# Talking to a Helix and Its Neighbouring Loop: An Antibody Fv Against a DUF6968 Domain

Our target is a DUF6968 domain-containing protein, and "DUF" means a domain of unknown function. The binder is an antibody Fv, a VH paired with a VL. Structures and outcomes alike are computed here, not measured, so experiments could tell a different story.

Target: MKRDEYVSIRKLSGVRGSGEAVDITVAVGIPYRDEKMDSWACPVKAEGLFKKLADQHGIDSWQAFRLCQKLVVSLLHDFLDKGGKLYIFGEDKEMTYEEIEEFF

Starting binder, VH then VL: VH: QVQLVQSGAEVKKPGSSVKVSCKASGGTFKSYIRSWVRQAPGQGLEWMGGIFPILGTTNYAQKFQGRVTITADESTSTAYMELSSLRSEDTAVYYCARLTFYEGQNYVFDVWGQGTMVTVSS VL: QSVLTQPPSVSGAPGQRVTISCTGGNSDDDDDDEMHWYQQLPGAAPKLLIYGGNQRPSGVPDRFSGSQSGTSASLAITGLQADDEADYYCQSSDDKFQRDFFGGGTQLTVL

This is the structural model for those sequences.
């Protein structure tokens, strides 16, 4: 199983509290069995915000994938908490905290 | 603007338990790890563990595994750390701290509570 | 087991430059762990001073600076002031194991 393949990808436009524009790609990969940790692991990334994120570990593949989605929500909420604004890529409507939870 | 306010100082006997609270104001409570760090008199900082409320996950330092329980209550924006089977060497100031990502960086402790002195003595 | 090593103490006179080293942090992958620095004034909680090896949060004067090469990091303080007398801690996070590691701390004495 290739850990660098992503299956759920979403692009965003962001503006930091400083006014700096940033293009953001959030993605969740294919869950895999991690024999070392005796768990299921799932890759996740948030390009534009972070160079690397740790794989999320769950009891099964479903939970590992869901934990990655929840991590993405927390990172996007932090972007807003720090004065940033987020938009779906190519759209001009600013996303709310609630829309981020619903959409991601 | 984010603040962490901890419960007051406690004096405990060996073998008992202590539960310290950490109330957050500002920011999205569930979206940040709440960590606990202690400092014995004249000593350095020692990470104990933390909770990530949005994930519902906890992580403990091996030294405290089995004695520490960290919980969070989103409705009150409060995290708790309970340490059981107290010993005199558990006498320390206990800090809660918020762990967050800074722009393109790893996790950092960006907000700290004021500390809670716990004294364990006979 | 990651160990961050700092000198136990450093000192300097007002107006001088001092540096505090932090070495260690071992990872199984090739990614560098970024070092962060905290200032703890007497009787106070720690405060974030430098993050990402060399970045200053808002409100931290530019006479505080950080640098990092591999697993070695340095905090520099120029124009030393009496109010800089404090304990300084480096910290790293291992994102693969979700653990946080503090150095042993460095006590800075002015004069």
């Amino acid at each position: 199983m290739k850990r660098d393949e992503y299956v759920s990808i979403r692009k965003l436009s962001g503006v930091r509290g400083s006014g700096e524009a940033v293009d953001i790609t959030v993605a969740v990969g294919i869950p895999y069995r991690d024999e070392k940790m005796d768990s299921w692991a799932c890759p996740v990334k948030a390009e534009g915000l972070f160079k690397k994120l740790a794989d999320q570990h769950g009891i099964d593949s479903w939970q590992a994938f869901r934990l990655c989605q929840k991590l993405v929500v927390s990172l996007l909420h932090d972007f807003l908490d720090k004065g940033g604004k987020l938009y779906i890529f190519g759209e001009d409507k600013e996303m709310t905290y609630e829309e981020i939870e619903e959409f991601f | 603007q984010v603040q962490l306010v901890q419960s007051g100082a406690e004096v405990k006997k060996p073998g008992s338990s202590v539960k310290v609270s950490c109330k957050a104001s500002g920011g999205t409570f569930k979206s940040y790890i709440r960590s606990w760090v202690r400092q014995a008199p004249g000593q350095g900082l020692e990470w104990m563990g933390g909770i990530f409320p949005i994930l519902g996950t906890t992580n403990y330092a091996q030294k405290f595994q089995g004695r520490v329980t960290i919980t969070a209550d989103e409705s009150t924006s409060t995290a708790y750390m309970e340490l059981s089977s107290l010993r005199s060497e558990d006498t320390a100031v206990y800090y809660c701290a918020r762990l967050t990502f800074y722009e393109g960086q790893n996790y950092v402790f960006d907000v700290w509570g004021q500390g809670t002195m716990v004294t364990v003595s006979s | 087991q990651s160990v961050l090593t700092q000198p136990p103490s450093v000192s300097g006179a007002p107006g001088q430059r001092v540096t505090i080293s932090c070495t260690g942090g071992n990872s199984d992958d090739d990614d560098d762990d970024e070092m962060h620095w905290y200032q703890q004034l007497p009787g106070a909680a720690p405060k974030l001073l430098i993050y990402g090896g060399n970045q200053r949060p808002s409100g931290v004067p530019d006479r505080f600076s950080g640098s990092q090469s591999g697993t070695s990091a340095s905090l520099a303080i120029t124009g030393l002031q009496a109010d800089d007398e404090a304990d300084y801690y480096c910290q790293s996070s291992d994102d693969k194991f979700q653990r946080d590691f503090f150095g042993g701390g460095t006590q800075l004495t002015v004069l």

Residues are numbered sequentially along each chain, not by an antibody scheme. The site on the target combines helical residues, from L67 to K82 plus Y97 and E101, with a loop around F50 to A54 and a short strand at Q56 and H57. It is a mixed surface: acidic at D78 and D81, basic at K51, K52 and K70, greasy at L67, L71 and L75.

In the starting model, CDR-H1 of the VH handles the polar end. T28 and Y32 hydrogen-bond to the target's acidic residues, S31 bonds to H77, and K30 forms a salt bridge with E101. CDR-H2 lays F52, I54 and L55 along the helix. In CDR-H3, T100 bonds to D78 and F101 sits against F50, L53 and L75. From the VL, D31 pairs with K52.

At each step we make one or more mutations in the incumbent, the best design so far, and compare the two. Try to guess each result from the chemistry.

## Step 1: VH 57, 101 and 103, with VL 96

Four mutations arrive together: in the VH, T to R at position 57, F to Y at 101 and E to D at 103; in the VL, K to R at 96. The variant is superior by the score and becomes the incumbent.

T57, in CDR-H2, has no steady contact with the target; R57 hydrogen-bonds to the backbone of H57. In CDR-H3, E103 only grazes L49, while D103 bonds to the backbone of K51. Y101 keeps its predecessor's packing on F50, L53 and L75, although the backbone hydrogen bond from position 101 to K82 disappears. In CDR-L3, K96 makes slight contact with A54, and R96 settles against M37. The new polar contacts at 57 and 103 probably help, but we cannot divide the credit among four mutations.

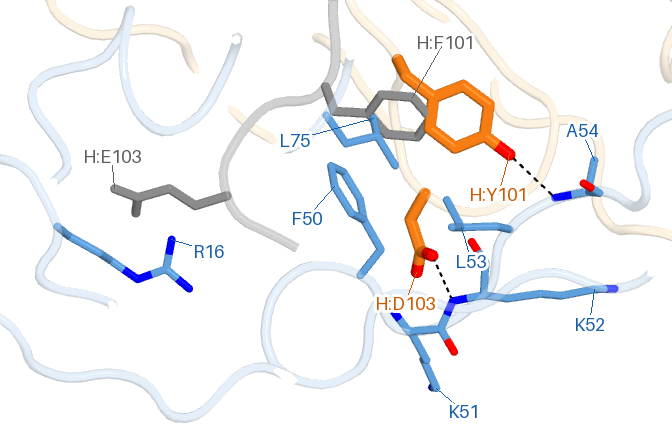
Close-up of F to Y at VH 101 and E to D at VH 103, with old side chains gray, new ones orange, and target residues including F50, K51 and L75 blue. Each close-up shows one of several predicted models, with close polar atoms joined by dashes; a bond that most other predictions lack is treated as absent in the text.

## Step 2: VH 103 and 105

Next come D to S at position 103 and Q to E at 105, both in CDR-H3 of the VH. This pair is far inferior by the score, so the incumbent stays.

D103 hydrogen-bonds to the backbone of the target's K51, whereas Q105 has no steady contact to lose. The model cannot place the variant reliably, so its new contacts can't be read. Serine is smaller than aspartate and carries no charge, which may leave it poorly suited to this lysine-rich loop. The part played by E105 remains open.

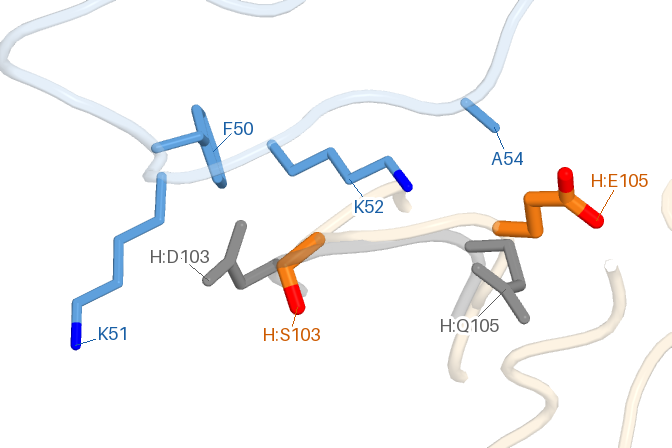
Close-up of D to S at VH 103 and Q to E at VH 105, with target residues F50, K51, K52 and A54.

## Step 3: VH 28 and 32

We move to CDR-H1 of the VH, with T to S at position 28 and Y to K at 32. By the score the variant is far inferior, and the incumbent is kept.

In the incumbent, T28 touches H77 and hydrogen-bonds to D81 through both its backbone and its side chain. Y32 bonds to D78 and D81 and packs against them. Lysine might look attractive beside two acidic residues, yet the variant yields no dependable placement. One likely reason is that lysine lacks tyrosine's aromatic ring, and its positive charge does not make up for that. Serine retains a hydroxyl, but its own effect is not isolated.

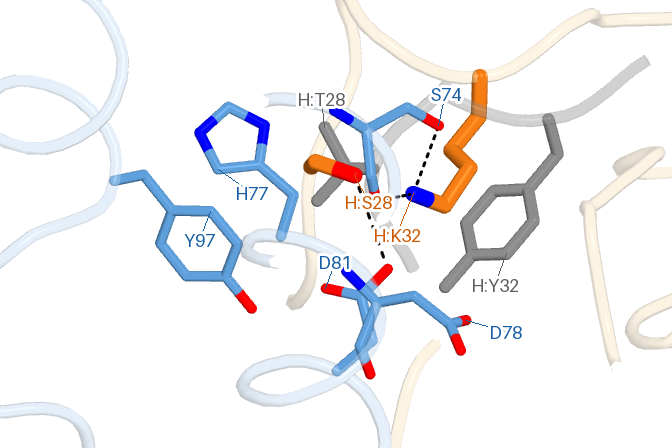
Close-up of Y to K at VH 32 and T to S at VH 28, with target residues S74, H77, D78, D81 and Y97.

## Step 4: VH 27, 55, 57 and 104

Four VH mutations this time: G to E at position 27, L to S at 55, R to M at 57 and G to A at 104. The result is far inferior by the score, and the incumbent survives.

L55 rests on the target's L67 and K70, and R57 bonds to the backbone of H57. The two glycines make only fleeting contact, G27 with D81 and G104 with K52. No trustworthy interface emerges for the variant. Serine is small and polar, so it probably cannot replace leucine's greasy cover over L67. With four mutations in play, that explains only part of the result at best.

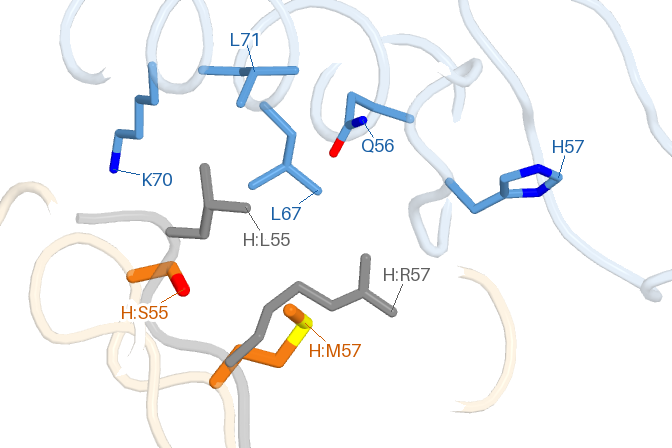
Close-up of L to S at VH 55 and R to M at VH 57, laid onto the earlier design's pose, with target residues including H57, L67 and K70.

## Step 5: VH 55 and VL 97

Position 55 returns, now with L to M, alongside F to I at VL position 97. Superior by the score, this variant takes over as the incumbent.

M55 keeps the contacts with the target's L67 and K70 and adds L71. In CDR-L3, I97 stays against M37, just as F97 did. There is a small cost elsewhere, since I54 of the VH no longer packs on S74. Methionine is nonpolar, like leucine, and its longer side chain may account for the extra reach. Whether the gain comes from 55, 97 or both is not settled.

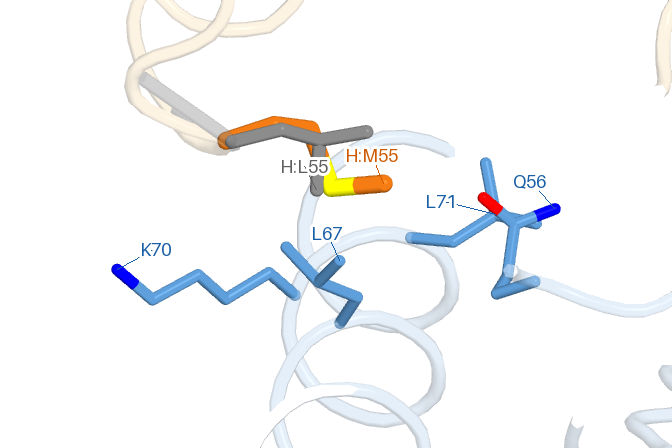
Close-up of L to M at VH 55, with target residues Q56, L67, K70 and L71.

## Step 6: VH 107 and VL 95

Now we try Y to I at VH position 107, near the end of CDR-H3, together with D to E at VL position 95. The pair is far inferior by the score; the incumbent remains.

Y107 has only a marginal touch on the target's L71, and I107 has no steady contact at all. E95 still packs on A54, as D95 does. The VL's R96, which is not mutated, loses its contact with M37. These are modest changes for such a large drop, and the contacts do not explain it.

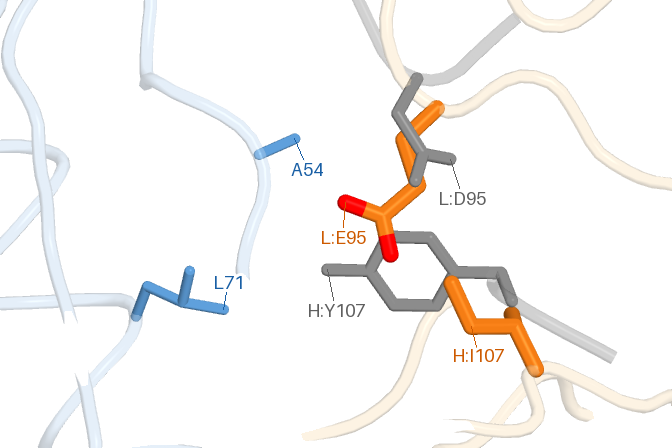
Close-up of D to E at VL 95 and Y to I at VH 107, with target residues A54 and L71.

## Step 7: VH 33 and VL 98

The mutations are I to P at VH position 33, in CDR-H1, and Q to G at VL position 98, in CDR-L3. They leave the design far inferior by the score, and we keep the incumbent.

I33 has no steady contact with the target, and Q98 merely skims Q56. The variant's interface is too uncertain to interpret. Since so little direct contact was at stake, the contacts give no reason for the fall.

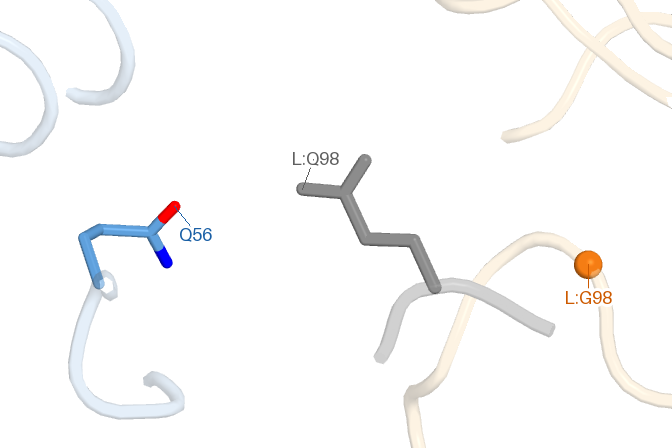
Close-up of Q to G at VL 98, laid onto the earlier design's pose, with target residue Q56.

## Step 8: VH 106 and VL 96

Here N to S at VH position 106 is paired with R to Y at VL position 96. The variant is superior by the score, and we carry both mutations forward in a new incumbent.

Position 106 has no steady target contact before or after. At 96, R96 lies against M37, while Y96 packs on H57. F52 of the VH gives up its contact with L71. An aromatic tyrosine may suit the aromatic H57 well, though S106 could also contribute in a way the contacts do not show.

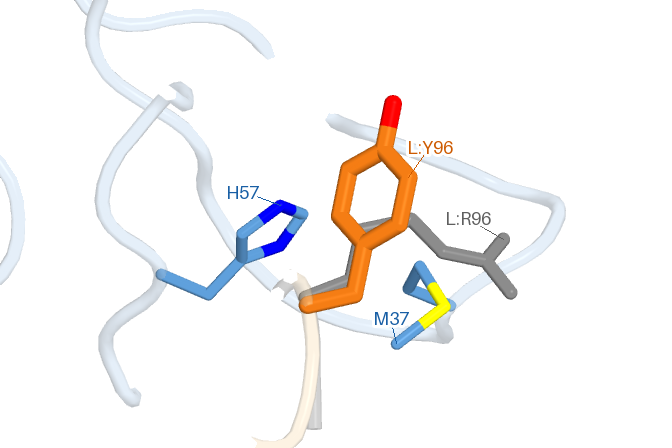
Close-up of R to Y at VL 96, with target residues M37 and H57.

## Step 9: VH 54 and 101

Two prolines enter the VH: I to P at position 54 and Y to P at 101. By the score the design is far inferior, so the incumbent holds.

I54 packs on the target's V73, and Y101 on F50 and L75. With the prolines in place, the model offers no pose we can rely on. Proline has no aromatic ring to set against F50, a plausible part of the loss, but the two positions are not separated.

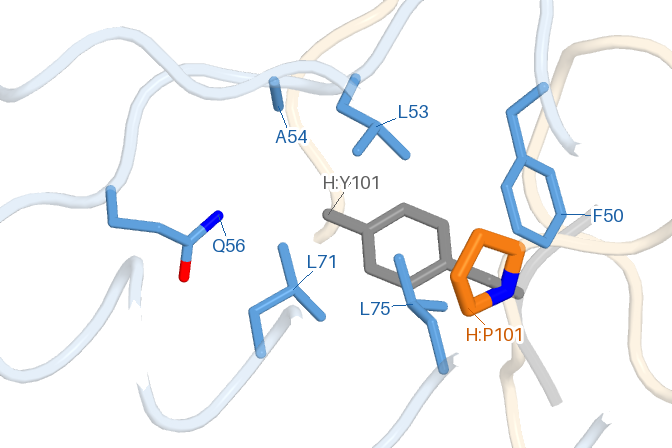
Close-up of Y to P at VH 101, with target residues including F50, L71 and L75.

## Step 10: VH 28, 52, 101 and 104

This step combines T to Y at position 28, F to Q at 52, Y to I at 101 and G to M at 104, all in the VH. The outcome is far inferior by the score, with no change of incumbent.

The incumbent's T28 contacts H77 and D81, F52 packs on S74, and Y101 covers F50 and L75. G104 only brushes the K52 to A54 stretch. None of the replacements can be placed with confidence. Isoleucine is greasy but not aromatic, so the missing ring at 101 may matter again. Three companions blur that reading.

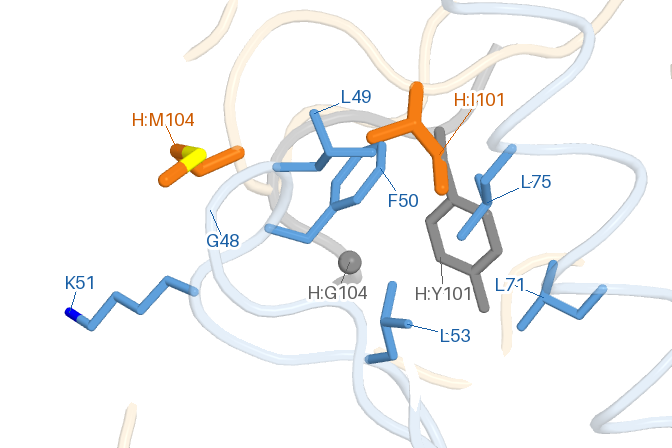
Close-up of Y to I at VH 101 and G to M at VH 104, with target residues including F50, K51, L53 and L75.

## Step 11: VH 99 and 107

We test L to Q at position 99 and Y to I at 107, both in CDR-H3 of the VH. Again the variant is far inferior by the score, and the incumbent stands.

Neither position has a steady target contact, before or after. Elsewhere, S31 now packs on H77 and M55 on Q56, while R98 comes close to K82, where like charges should repel. That repulsion may cost something, but the contacts do not account for so large a fall.

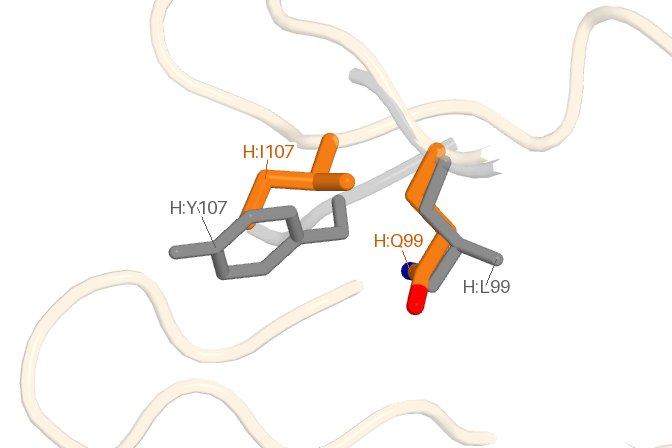
Close-up of Y to I at VH 107 and L to Q at VH 99, with no target residue close enough to be drawn.

## Step 12: VH 107 and VL 95 on the current incumbent

The pair from step 6 returns on a different background: Y to I at VH position 107 and D to E at VL position 95. It is far inferior by the score here too, and the incumbent is unchanged.

Y107 has no steady contact in this background, and D95 packs on the target's A54. This time the variant has no reliable placement. The contacts still offer no clear reason, and because the mutations travel together, neither can be singled out.

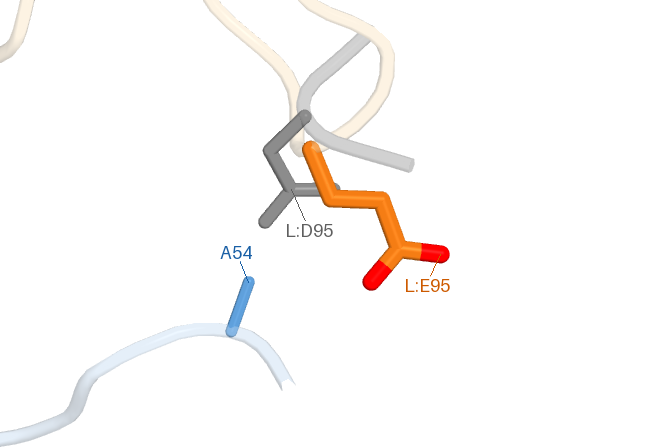
Close-up of D to E at VL 95, laid onto the earlier design's pose, with target residue A54.

## Step 13: VH 28, 31, 52 and 54

Four VH mutations span CDR-H1 and CDR-H2: T to L at position 28, S to T at 31, F to N at 52 and I to E at 54. Far inferior by the score, the variant is dropped.

T28 contacts H77 and D81, S31 packs on S74 and bonds to H77, F52 also meets S74, and I54 sits on V73. The variant's contacts cannot be read with any confidence. A charged glutamate is probably a poor partner for the nonpolar V73, though the other three mutations may weigh just as much.

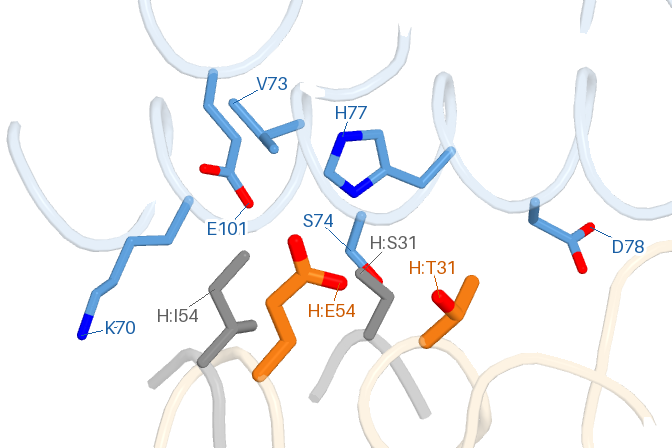
Close-up of I to E at VH 54 and S to T at VH 31, with target residues including V73, S74 and H77.

## Step 14: VH 31, 32 and 103, with VL 95

The VH takes S to V at position 31, Y to T at 32 and D to E at 103, while the VL takes D to G at 95. This combination is far inferior by the score, leaving the incumbent in place.

Each original residue has a job: S31 at S74 and H77, Y32 at D78 and D81, D103 at K51, and D95 at A54. The model finds no firm arrangement for their replacements. Valine's side chain cannot hydrogen-bond to H77 as serine can, which may be one loss among several.

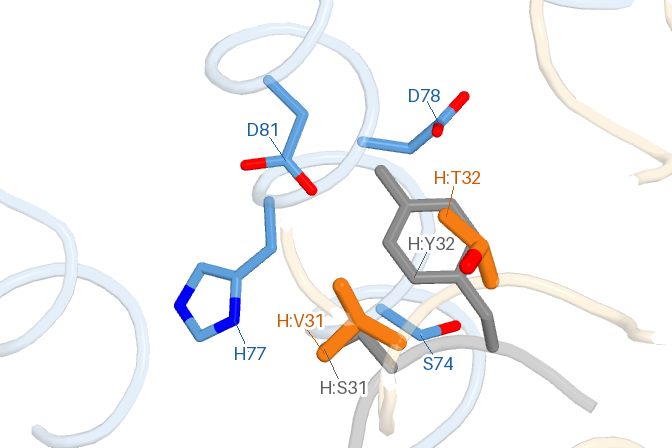
Close-up of S to V at VH 31 and Y to T at VH 32, with target residues S74, H77, D78 and D81.

## Step 15: VL 96 and 97

Both mutations fall in CDR-L3 of the VL: Y to R at position 96 and I to R at 97. The double arginine is far inferior by the score, and the incumbent is retained.

Y96 packs on the target's H57, while I97 only lightly meets M37. In the variant, both arginines pack on M37 and the H57 contact is gone. Two positive charges crowding a nonpolar methionine may be unfavorable. R96 alone sat there in an earlier incumbent, so the problem may lie in the pair or in R97.

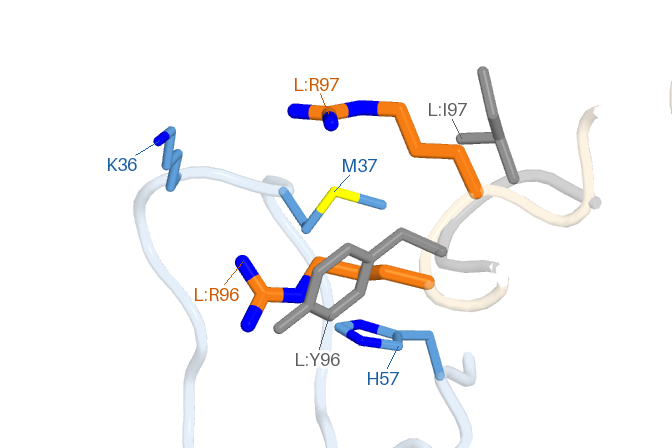
Close-up of Y to R at VL 96 and I to R at VL 97, with target residues K36, M37 and H57.

## The final design

The best design overall is the incumbent from step 8. It is far superior by the score to the starting design, and its predicted interface is confident. It carries R57, Y101, D103, M55 and S106 in the VH, and Y96 and I97 in the VL.

Final binder, VH then VL: VH: QVQLVQSGAEVKKPGSSVKVSCKASGGTFKSYIRSWVRQAPGQGLEWMGGIFPIMGRTNYAQKFQGRVTITADESTSTAYMELSSLRSEDTAVYYCARLTYYDGQSYVFDVWGQGTMVTVSS VL: QSVLTQPPSVSGAPGQRVTISCTGGNSDDDDDDEMHWYQQLPGAAPKLLIYGGNQRPSGVPDRFSGSQSGTSASLAITGLQADDEADYYCQSSDDYIQRDFFGGGTQLTVL

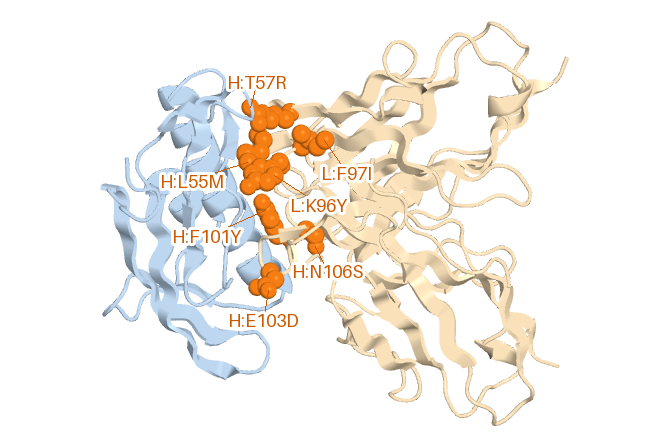
The whole final complex, with the target pale blue, the binder pale orange, and side chains that differ from the start shown as orange spheres.

## What this target wants from a binder

At the acidic end of the helix, the predictions favor small hydroxyl residues at VH 28 and 31 and an aromatic tyrosine at VH 32, facing H77, D78 and D81. Every replacement tried there falls far behind, though always in company. K30, never mutated, keeps its modelled salt bridge with E101.

Along the helix, VH 55 wants a long nonpolar side chain: leucine serves and methionine is in the best design, while serine appears only in a failing group. Phenylalanine at 52 and isoleucine at 54 are also favored, with polar, charged or proline replacements best avoided. R57 adds a predicted bond to the backbone of H57.

At the loop, VH 101 favors an aromatic ring; phenylalanine and tyrosine both work in the model, and proline and isoleucine occur only in poor variants. Aspartate is the favored choice at 103, bonding to K51's backbone. In the VL, D95 is best kept, Y96 suits H57, and a nonpolar residue fits at 97, where paired arginines at 96 and 97 do badly.

Finally, be wary of residues that seem idle. Variants with changes at VH 33, 99 or 107 fall far behind although those positions barely meet the target. The contacts do not say why, and none of these mutations was tested alone, so the predictions favor leaving them as they are.